# Editing a minibinder against a Tribolium nucleoside-triphosphatase homolog

The target is the cancer-related nucleoside-triphosphatase homolog-like protein of Tribolium castaneum.

Target sequence: MKNIILQGLPGVGKTTLTKKIANKLKDLAVDVTGFYTEELRENNYRIGFDVVTLDNKRGILARKTNAGDNSKYKVGNYSVHIEEFEKLVLPIFDNVKSIIIIDEIGKMEMFSKTFQANVERVITDKSIRVVATQHQSFNYRERGKQGQVT

Starting minibinder: MIKLNFNFKSAISREDFEILLDILEDALEVFGISSEENRERIVEFLEELFRSKEGESRTVRFELDDGGVLVITGSEEIFYIDFRTKKRKRPRQ

The predicted pose of the binder on its target:
């Protein structure tokens, strides 16, 4: 099995399918590591995003920007907690044995250049299989060209 | 969109066929289009891909209940499962 990339708008079922894939691969006694992104809601309003690793460690990816926030890393109305994100997920890339789940390769996560470099490494490593989700961001629009990451 | 590229051999193994079939059946279920007909289409798609030559790709498309499209493309390089929500004509007016 090679790399699998799930693409589409948020909320269409990418994370659900990715979790099902991960569970099937675990049932085959295959080493599977990685993380998921979860929305955090309060009173039916989205207030941020968390990262949850496959071994159930949790951290903040992003939260709504408050007035007076001077965060350097923002996407829309969200401030990205890039250092907390890196602390949680970068060790996963050091320990990949077979399959890594990456939900999501997106604008928030790509503020980490180290994360970006690790994603490129595992996708091109023939001994590693990647199951990843990707937003149809216009920044990733190329499209059927040879496998380059801008 | 950046297509994250990975070389896929021209033939998939028997084990990869079985795993991909399970995965693609889950995709049908997640999107509410599980059926014997659609499963048979997945099987045909994978059989064609199993017999494909280097550089060839195969695509299968399924209509979703909301009018969108599930597009599955397999090649020697990568598998994409793409959710293309159909832009409804907006009769906003």
């Amino acid at each position: 099995m090679k790399n699998i990339i799930l693409q589409g708008l948020p909320g269409v079922g990418k994370t659900t399918l990715t979790k099902k894939i991960a569970n099937k691969l675990k049932d085959l006694a295959v080493d599977v590591t990685g993380f998921y992104t979860e929305e955090l809601r309060e009173n039916n309003y989205r207030i941020g995003f968390d990262v949850v690793t496959l071994d159930n460690k949790r951290g903040i990816l992003a939260r709504k920007t408050n007035a007076g926030d001077n965060s350097k890393y923002k996407v829309g109305n969200y401030s990205v907690h890039i250092e907390e994100f890196e602390k949680l997920v970068l060790p996963i890339f050091d320990n990949v044995k077979s399959i890594i789940i990456i939900d999501e390769i997106g604008k928030m996560e790509m503020f980490s250049k180290t994360f970006q470099a690790n994603v490129e490494r595992v996708i091109t490593d023939k001994s590693i299989r990647v199951v990843a989700t990707q937003h149809q961001s216009f920044n990733y629009r190329e499209r059927g060209k040879q496998g380059q990451v801008t | 969109m950046i297509k994250l590229n990975f070389n896929f051999k021209s033939a998939i193994s028997r084990e990869d066929f079985e795993i991909l079939l399970d995965i693609l059946e889950d995709a049908l279920e997640v999107f509410g289009i599980s059926s014997e007909e659609n499963r048979e289409r997945i099987v045909e798609f994978l059989e064609e891909l199993f017999r494909s030559k280097e550089g060839e790709s195969r695509t299968v498309r399924f209509e979703l209940d909301d009018g969108g499209v599930l597009v599955i493309t397999g090649s020697e390089e990568i598998f994409y499962i793409d959710f293309r929500t159909k832009k409804r004509k907006r009769p906003r007016q």

All structures here are computed, and every verdict on binding is a prediction from a modeled interface score, not a measurement.

## Step 1: I78T

What does I78T, in the binder's third strand, do?

Prediction: The design is superior by the score and becomes the incumbent. Ile78 lies against Asn3 and Ile5 of the target strand with which the binder pairs. Thr78 keeps only Asn3, and the pose shifts. Threonine is still beta-branched, which favors a strand, and its polarity may suit a neighboring asparagine.

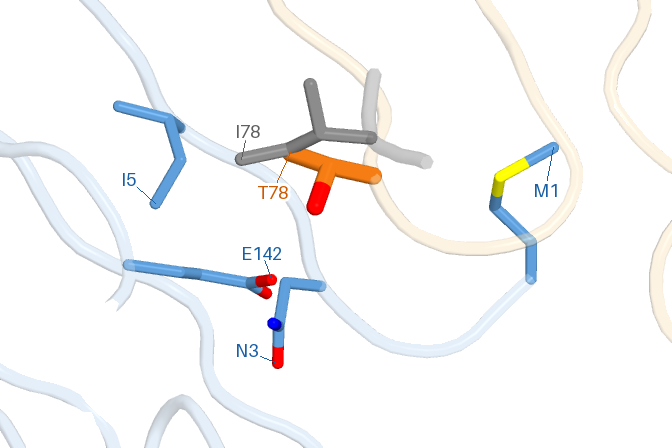
I78T beside target Met1, Asn3, Ile5 and Glu142, with the old side chain gray, the new one orange and target residues blue. Only one of the repeated predictions is pictured each time, with dashes for its possible hydrogen bonds; the text counts only contacts that most of the models share.

## Step 2: F79I, D82R

How do F79I and D82R fare together in the same strand?

Prediction: Predicted affinity is higher, and both edits carry forward. Ile79 retains the backbone hydrogen bonds to target Asn3 and Ile5 but gives up phenylalanine's contact with Ile4. Asp82 only rests against target Gln7, whereas the longer Arg82 also hydrogen-bonds to it and reaches Phe138. That added bond may help, but neither edit is tested alone.

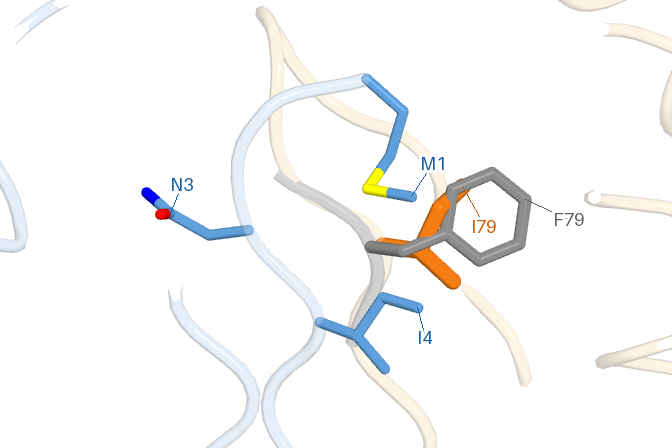
F79I with target Met1, Asn3 and Ile4.

## Step 3: I42V, T73V

What follows from I42V in the second helix and T73V in the second strand?

Prediction: The score is essentially unchanged, so the incumbent stays. Neither binder position contacts the target consistently, before or after, which fits the outcome.

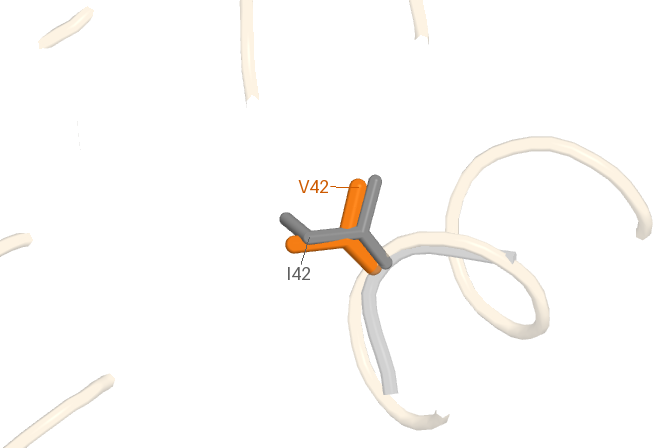
I42V, with no target residue near enough to draw.

## Step 4: I2F, K3E, L4E, I81W

How does the binder respond to I2F, K3E and L4E near its N-terminus, plus I81W in the third strand?

Prediction: It is far inferior by the score, and the edits are dropped. The first three positions have no stable target contact in either design. Trp81, like Ile81, touches target Ile4, Leu6 and Leu17 and forms backbone hydrogen bonds with Ile5 and Gln7. However, the pose moves, and the binder's tail loses its links to target Val12, Thr37 and Arg46. The bulky indole may be responsible, though four simultaneous edits leave that open.

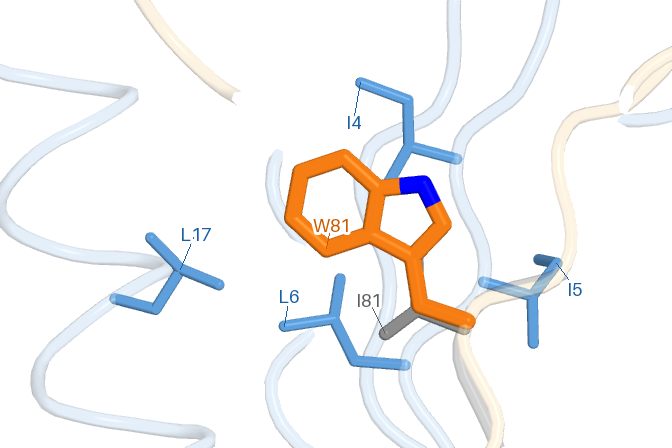
I81W with target Ile4, Ile5, Leu6 and Leu17.

## Step 5: F83M

What happens with F83M, further along the third strand?

Prediction: Predicted affinity is lower, so Phe83 stays. Its ring nestles against target Gln7, Gly8, Val12 and Lys14. Met83 keeps the backbone bond to Gln7 but lies against Leu9 and Pro10 instead. A flat, rigid ring probably fills the original site better than a flexible chain.

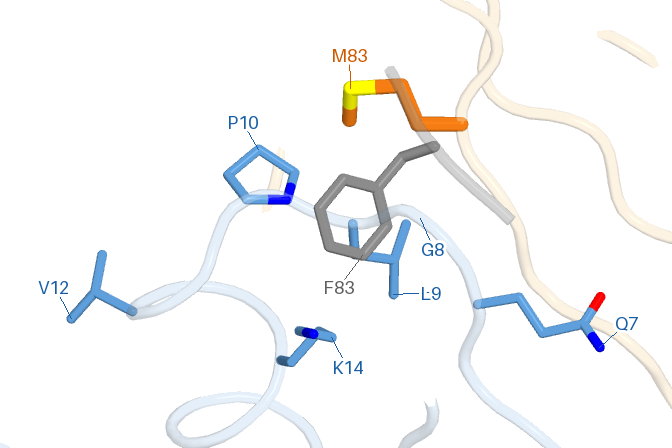
F83M with target Gln7, Gly8, Leu9, Pro10, Val12 and Lys14.

## Step 6: T85P

What is the effect of T85P, in the loop after that strand?

Prediction: The incumbent remains superior by the score. Thr85 only grazes target Val12, and Pro85 has no lasting contact. Binder Phe83 also loses its packing against target Gln7, and binder Lys89 leaves Val12. Proline restricts the backbone and may misdirect its neighbors.

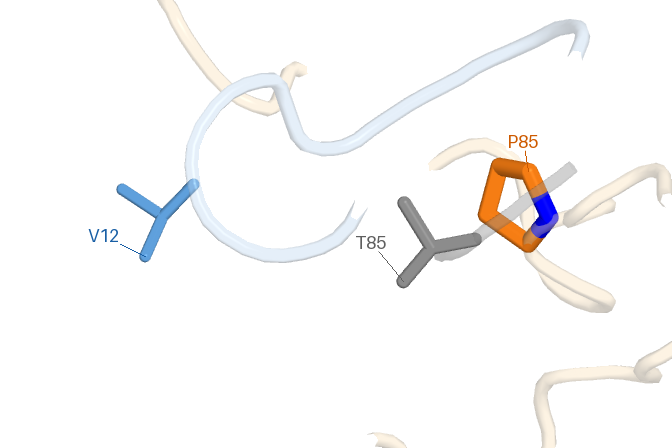
T85P with target Val12.

## Step 7: I23V, T59Q, R82I, Q93N

How do I23V in the first helix, T59Q and R82I in the strands, and Q93N at the C-terminus combine?

Prediction: They give lower predicted affinity and are discarded. Val23 still meets target Ile4 and Ile21. Position 59 stays off the interface, and Asn93 loses glutamine's faint contacts. Ile82 still touches target Gln7, but its hydrocarbon side chain cannot supply arginine's hydrogen bond and no longer reaches Phe138. That is a plausible cause, though not an isolated one.

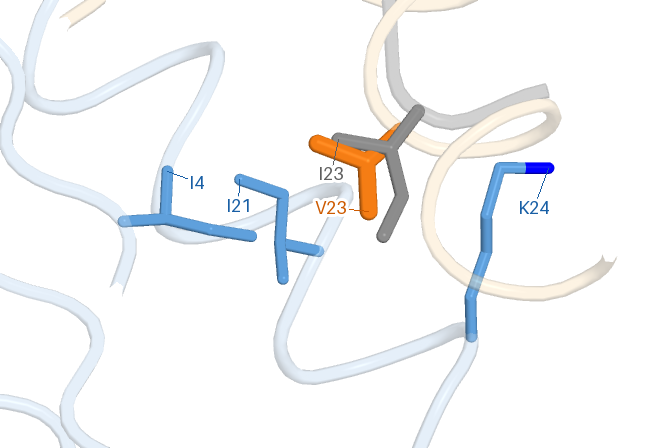
I23V with target Ile4, Ile21 and Lys24.

## Step 8: I81W

What does I81W do by itself?

Prediction: Predicted affinity is much lower, and Ile81 is retained. Trp81 only brushes target Gln7, losing both the backbone pairing and isoleucine's contacts with Ile4, Leu6 and Leu17. Binder Glu77 also loses its backbone bond to target Lys2. Tryptophan seems too large for this hydrophobic site, and this edit alone could account for step 4.

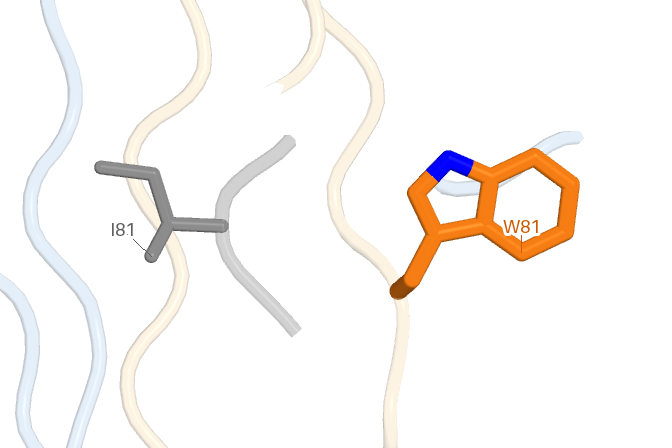
I81W, with the old binder laid onto the new pose and no target residue near enough to draw.

## Step 9: L20A, F83M

What if L20A, in the first helix, accompanies F83M?

Prediction: The pair is far inferior by the score and is set aside. Ala20 loses leucine's contact with target Met1, while Met83 keeps only its backbone bond to Gln7. The drop exceeds that of F83M alone, suggesting that Leu20 supplies useful hydrophobic bulk, either against the target or within the binder.

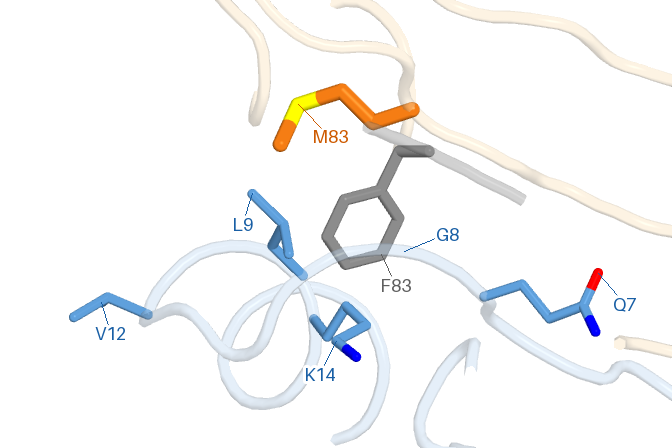
F83M with target Gln7, Gly8, Leu9, Val12 and Lys14.

## Step 10: D26N, R82K, K89Y, R90M

Where do D26N in the first helix, R82K in the third strand, and K89Y and R90M in the tail lead?

Prediction: Predicted affinity ends up far lower, and the incumbent holds. Neutral Asn26 still touches target Lys20 but loses aspartate's salt bridge to Lys24. Lys82 hardly reaches target Gln7, so positive charge alone may not replace arginine's guanidinium group. Tyr89 trades target Gly11 and Val12 for Leu9, and Met90 loses a backbone hydrogen bond to Arg46. No single loss can be assigned the blame.

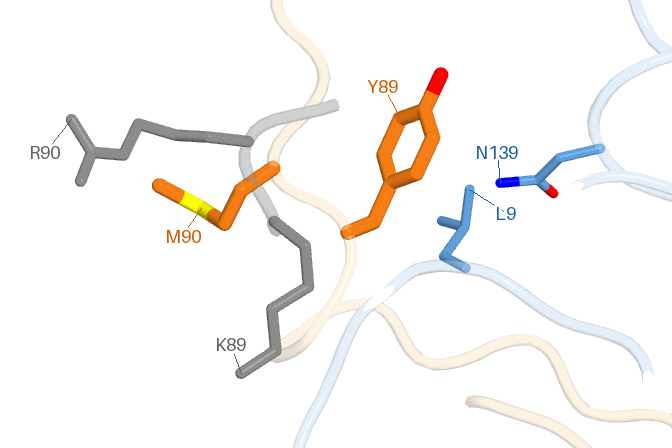
K89Y and R90M with target Leu9 and Asn139, the old binder laid onto the new pose.

## Step 11: I19T, L20A, V30A, I81V

What comes of I19T, L20A and V30A in the first helix, with I81V in the third strand?

Prediction: By the score, the design is far inferior, and none of the edits is kept. Thr19 loses target Leu28, Ala20 loses Met1, and Ala30 loses Gly13, Leu17 and Lys20, each retaining only a glancing touch elsewhere. Val81 preserves the strand pairing and target Leu6 but no longer packs against Ile4 or Leu17. All four side chains shrink, probably leaving the hydrophobic interface underfilled.

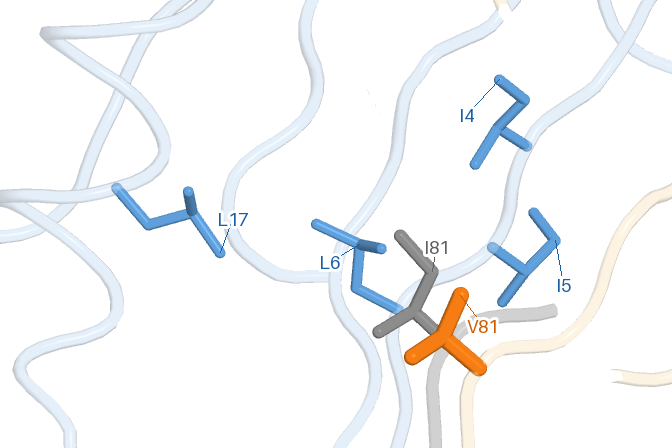
I81V with target Ile4, Ile5, Leu6 and Leu17.

## Step 12: I23L

How does I23L, which swaps one isomer for another in the first helix, turn out?

Prediction: Predicted affinity falls sharply, so Ile23 stays. Isoleucine spans Ile4 in the target's strand and Ile21 in its helix. Leu23 keeps Ile21 but exchanges Ile4 for Lys24, and binder Ile81 loses target Leu6. Beta-branched valine kept both original contacts in step 7, so the position of the branch appears to matter.

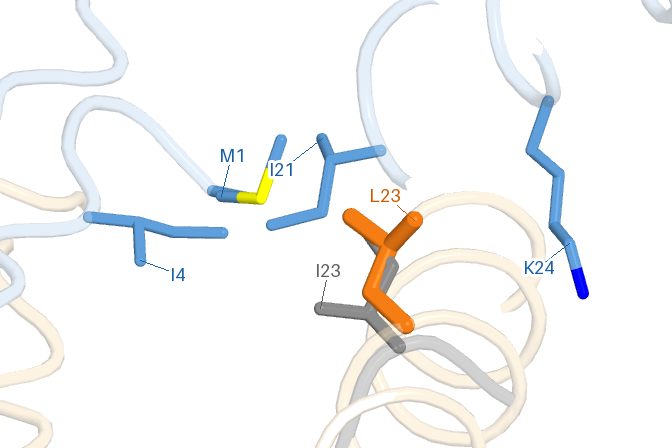
I23L with target Met1, Ile4, Ile21 and Lys24.

## Step 13: K89R

What does K89R do in the binder's tail?

Prediction: Predicted affinity is about level, and the incumbent is kept. Lys89 lies against target Gly11 and Val12, while Arg89 lies against Pro10 and Gly11. Either long, basic side chain seems acceptable beside this loop.

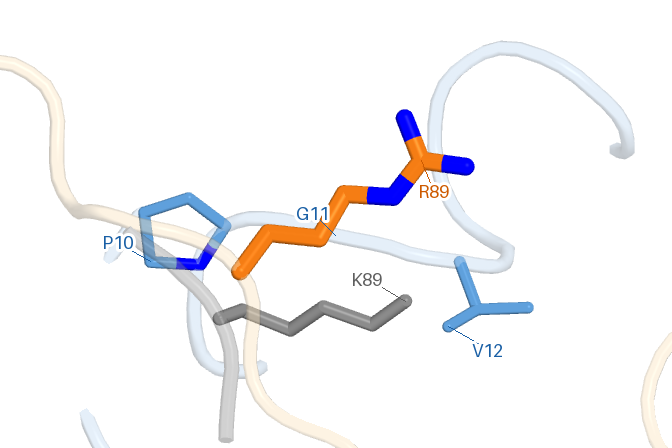
K89R with target Pro10, Gly11 and Val12.

## Step 14: Q93M

What about Q93M, at the binder's C-terminus?

Prediction: The score hardly moves, and the edit is not adopted. Gln93 skims target Arg46 and the stretch from Val75 to Tyr78, whereas Met93 makes a backbone hydrogen bond to Arg46. A bond at a probably mobile chain end may count for little.

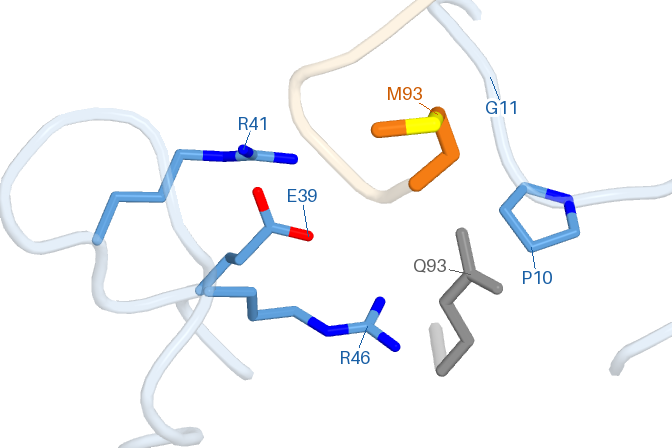
Q93M with target Pro10, Gly11, Glu39, Arg41 and Arg46, the old binder laid onto the new pose.

## Step 15: D26P, A27V, E29D, R61Y

How does the design take D26P, A27V and E29D in the first helix, with R61Y in the first strand?

Prediction: It is inferior by a wide margin on the score, and the edits are dropped. Pro26 exchanges target Lys20 and the Lys24 salt bridge for contact with Ile21. Val27 still touches target Leu17, Asp29 keeps the salt bridge to Lys20, and Tyr61 loses Tyr140. Proline may distort the helix, which would fit binder Ile19 leaving target Leu28 and binder Val30 leaving Gly13, but its effect is not isolated.

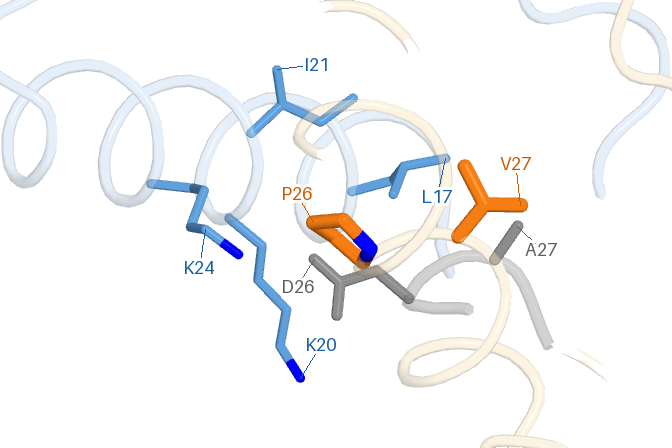
D26P and A27V with target Leu17, Lys20, Ile21 and Lys24.

## Step 16: F8P, D65S, T73V, E76N

What results from F8P, D65S and E76N in loops, together with T73V in the second strand?

Prediction: Predicted affinity is higher, and all four edits enter the incumbent. None of these positions has a consistent target contact before or after, and binder Lys89 loses target Val12, so the contacts do not explain the gain. An effect on the binder's fold or charge is possible.

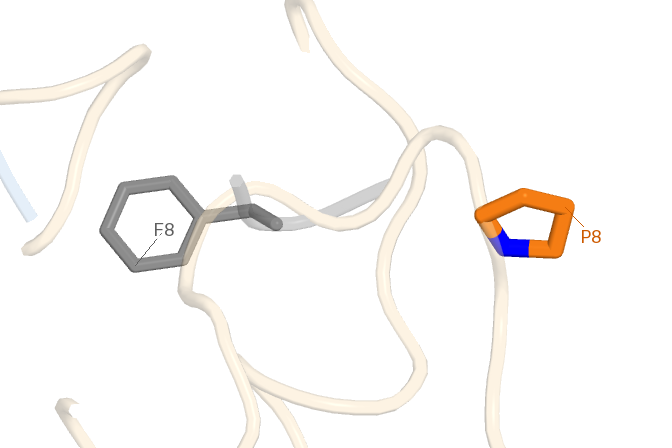
F8P, with the old binder laid onto the new pose and no target residue near enough to draw.

## The resulting design

The best design carries F8P, D65S, T73V, E76N, I78T, F79I and D82R. Its interface is modeled with confidence, and it is far superior to the start by the score.

Final sequence: MIKLNFNPKSAISREDFEILLDILEDALEVFGISSEENRERIVEFLEELFRSKEGESRTVRFELSDGGVLVIVGSNETIYIRFRTKKRKRPRQ

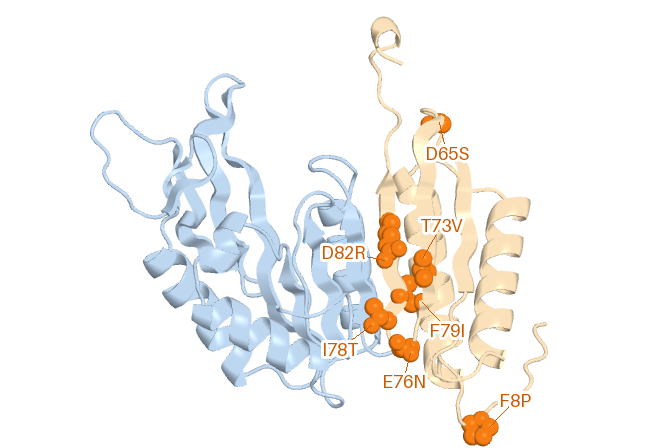
The whole final complex, with the target pale blue, the binder pale orange and side chains that differ from the start as orange spheres.

## What this target wants

The predictions favor a binder strand, here residues 77 to 83, paired backbone to backbone with target Lys2 to Gln7. Along it, they prefer threonine to isoleucine at 78, a medium-sized aliphatic side chain at 81 and an aromatic ring at 83, beside target Gly8, Val12 and Lys14. Ile79 and Arg82 are favored as a pair, with arginine hydrogen-bonding to target Gln7.

They also favor a binder helix with closely fitted hydrophobic side chains: Ile19 against target Leu28, Leu20 against Met1 and Ile4, Ile23 between Ile4 and Ile21, and Ala27 and Val30 against Leu17. Acidic binder residues complement the target's basic ones, with Asp26 bridging to Lys24 and Asp16 to Arg129, although neither is tested alone.

The predictions disfavor tryptophan at binder position 81, leucine at 23, methionine at 83, proline at 85 and alanine at 20. With less certainty, they also argue against shrinking several hydrophobic side chains at once and against placing proline within the binding helix.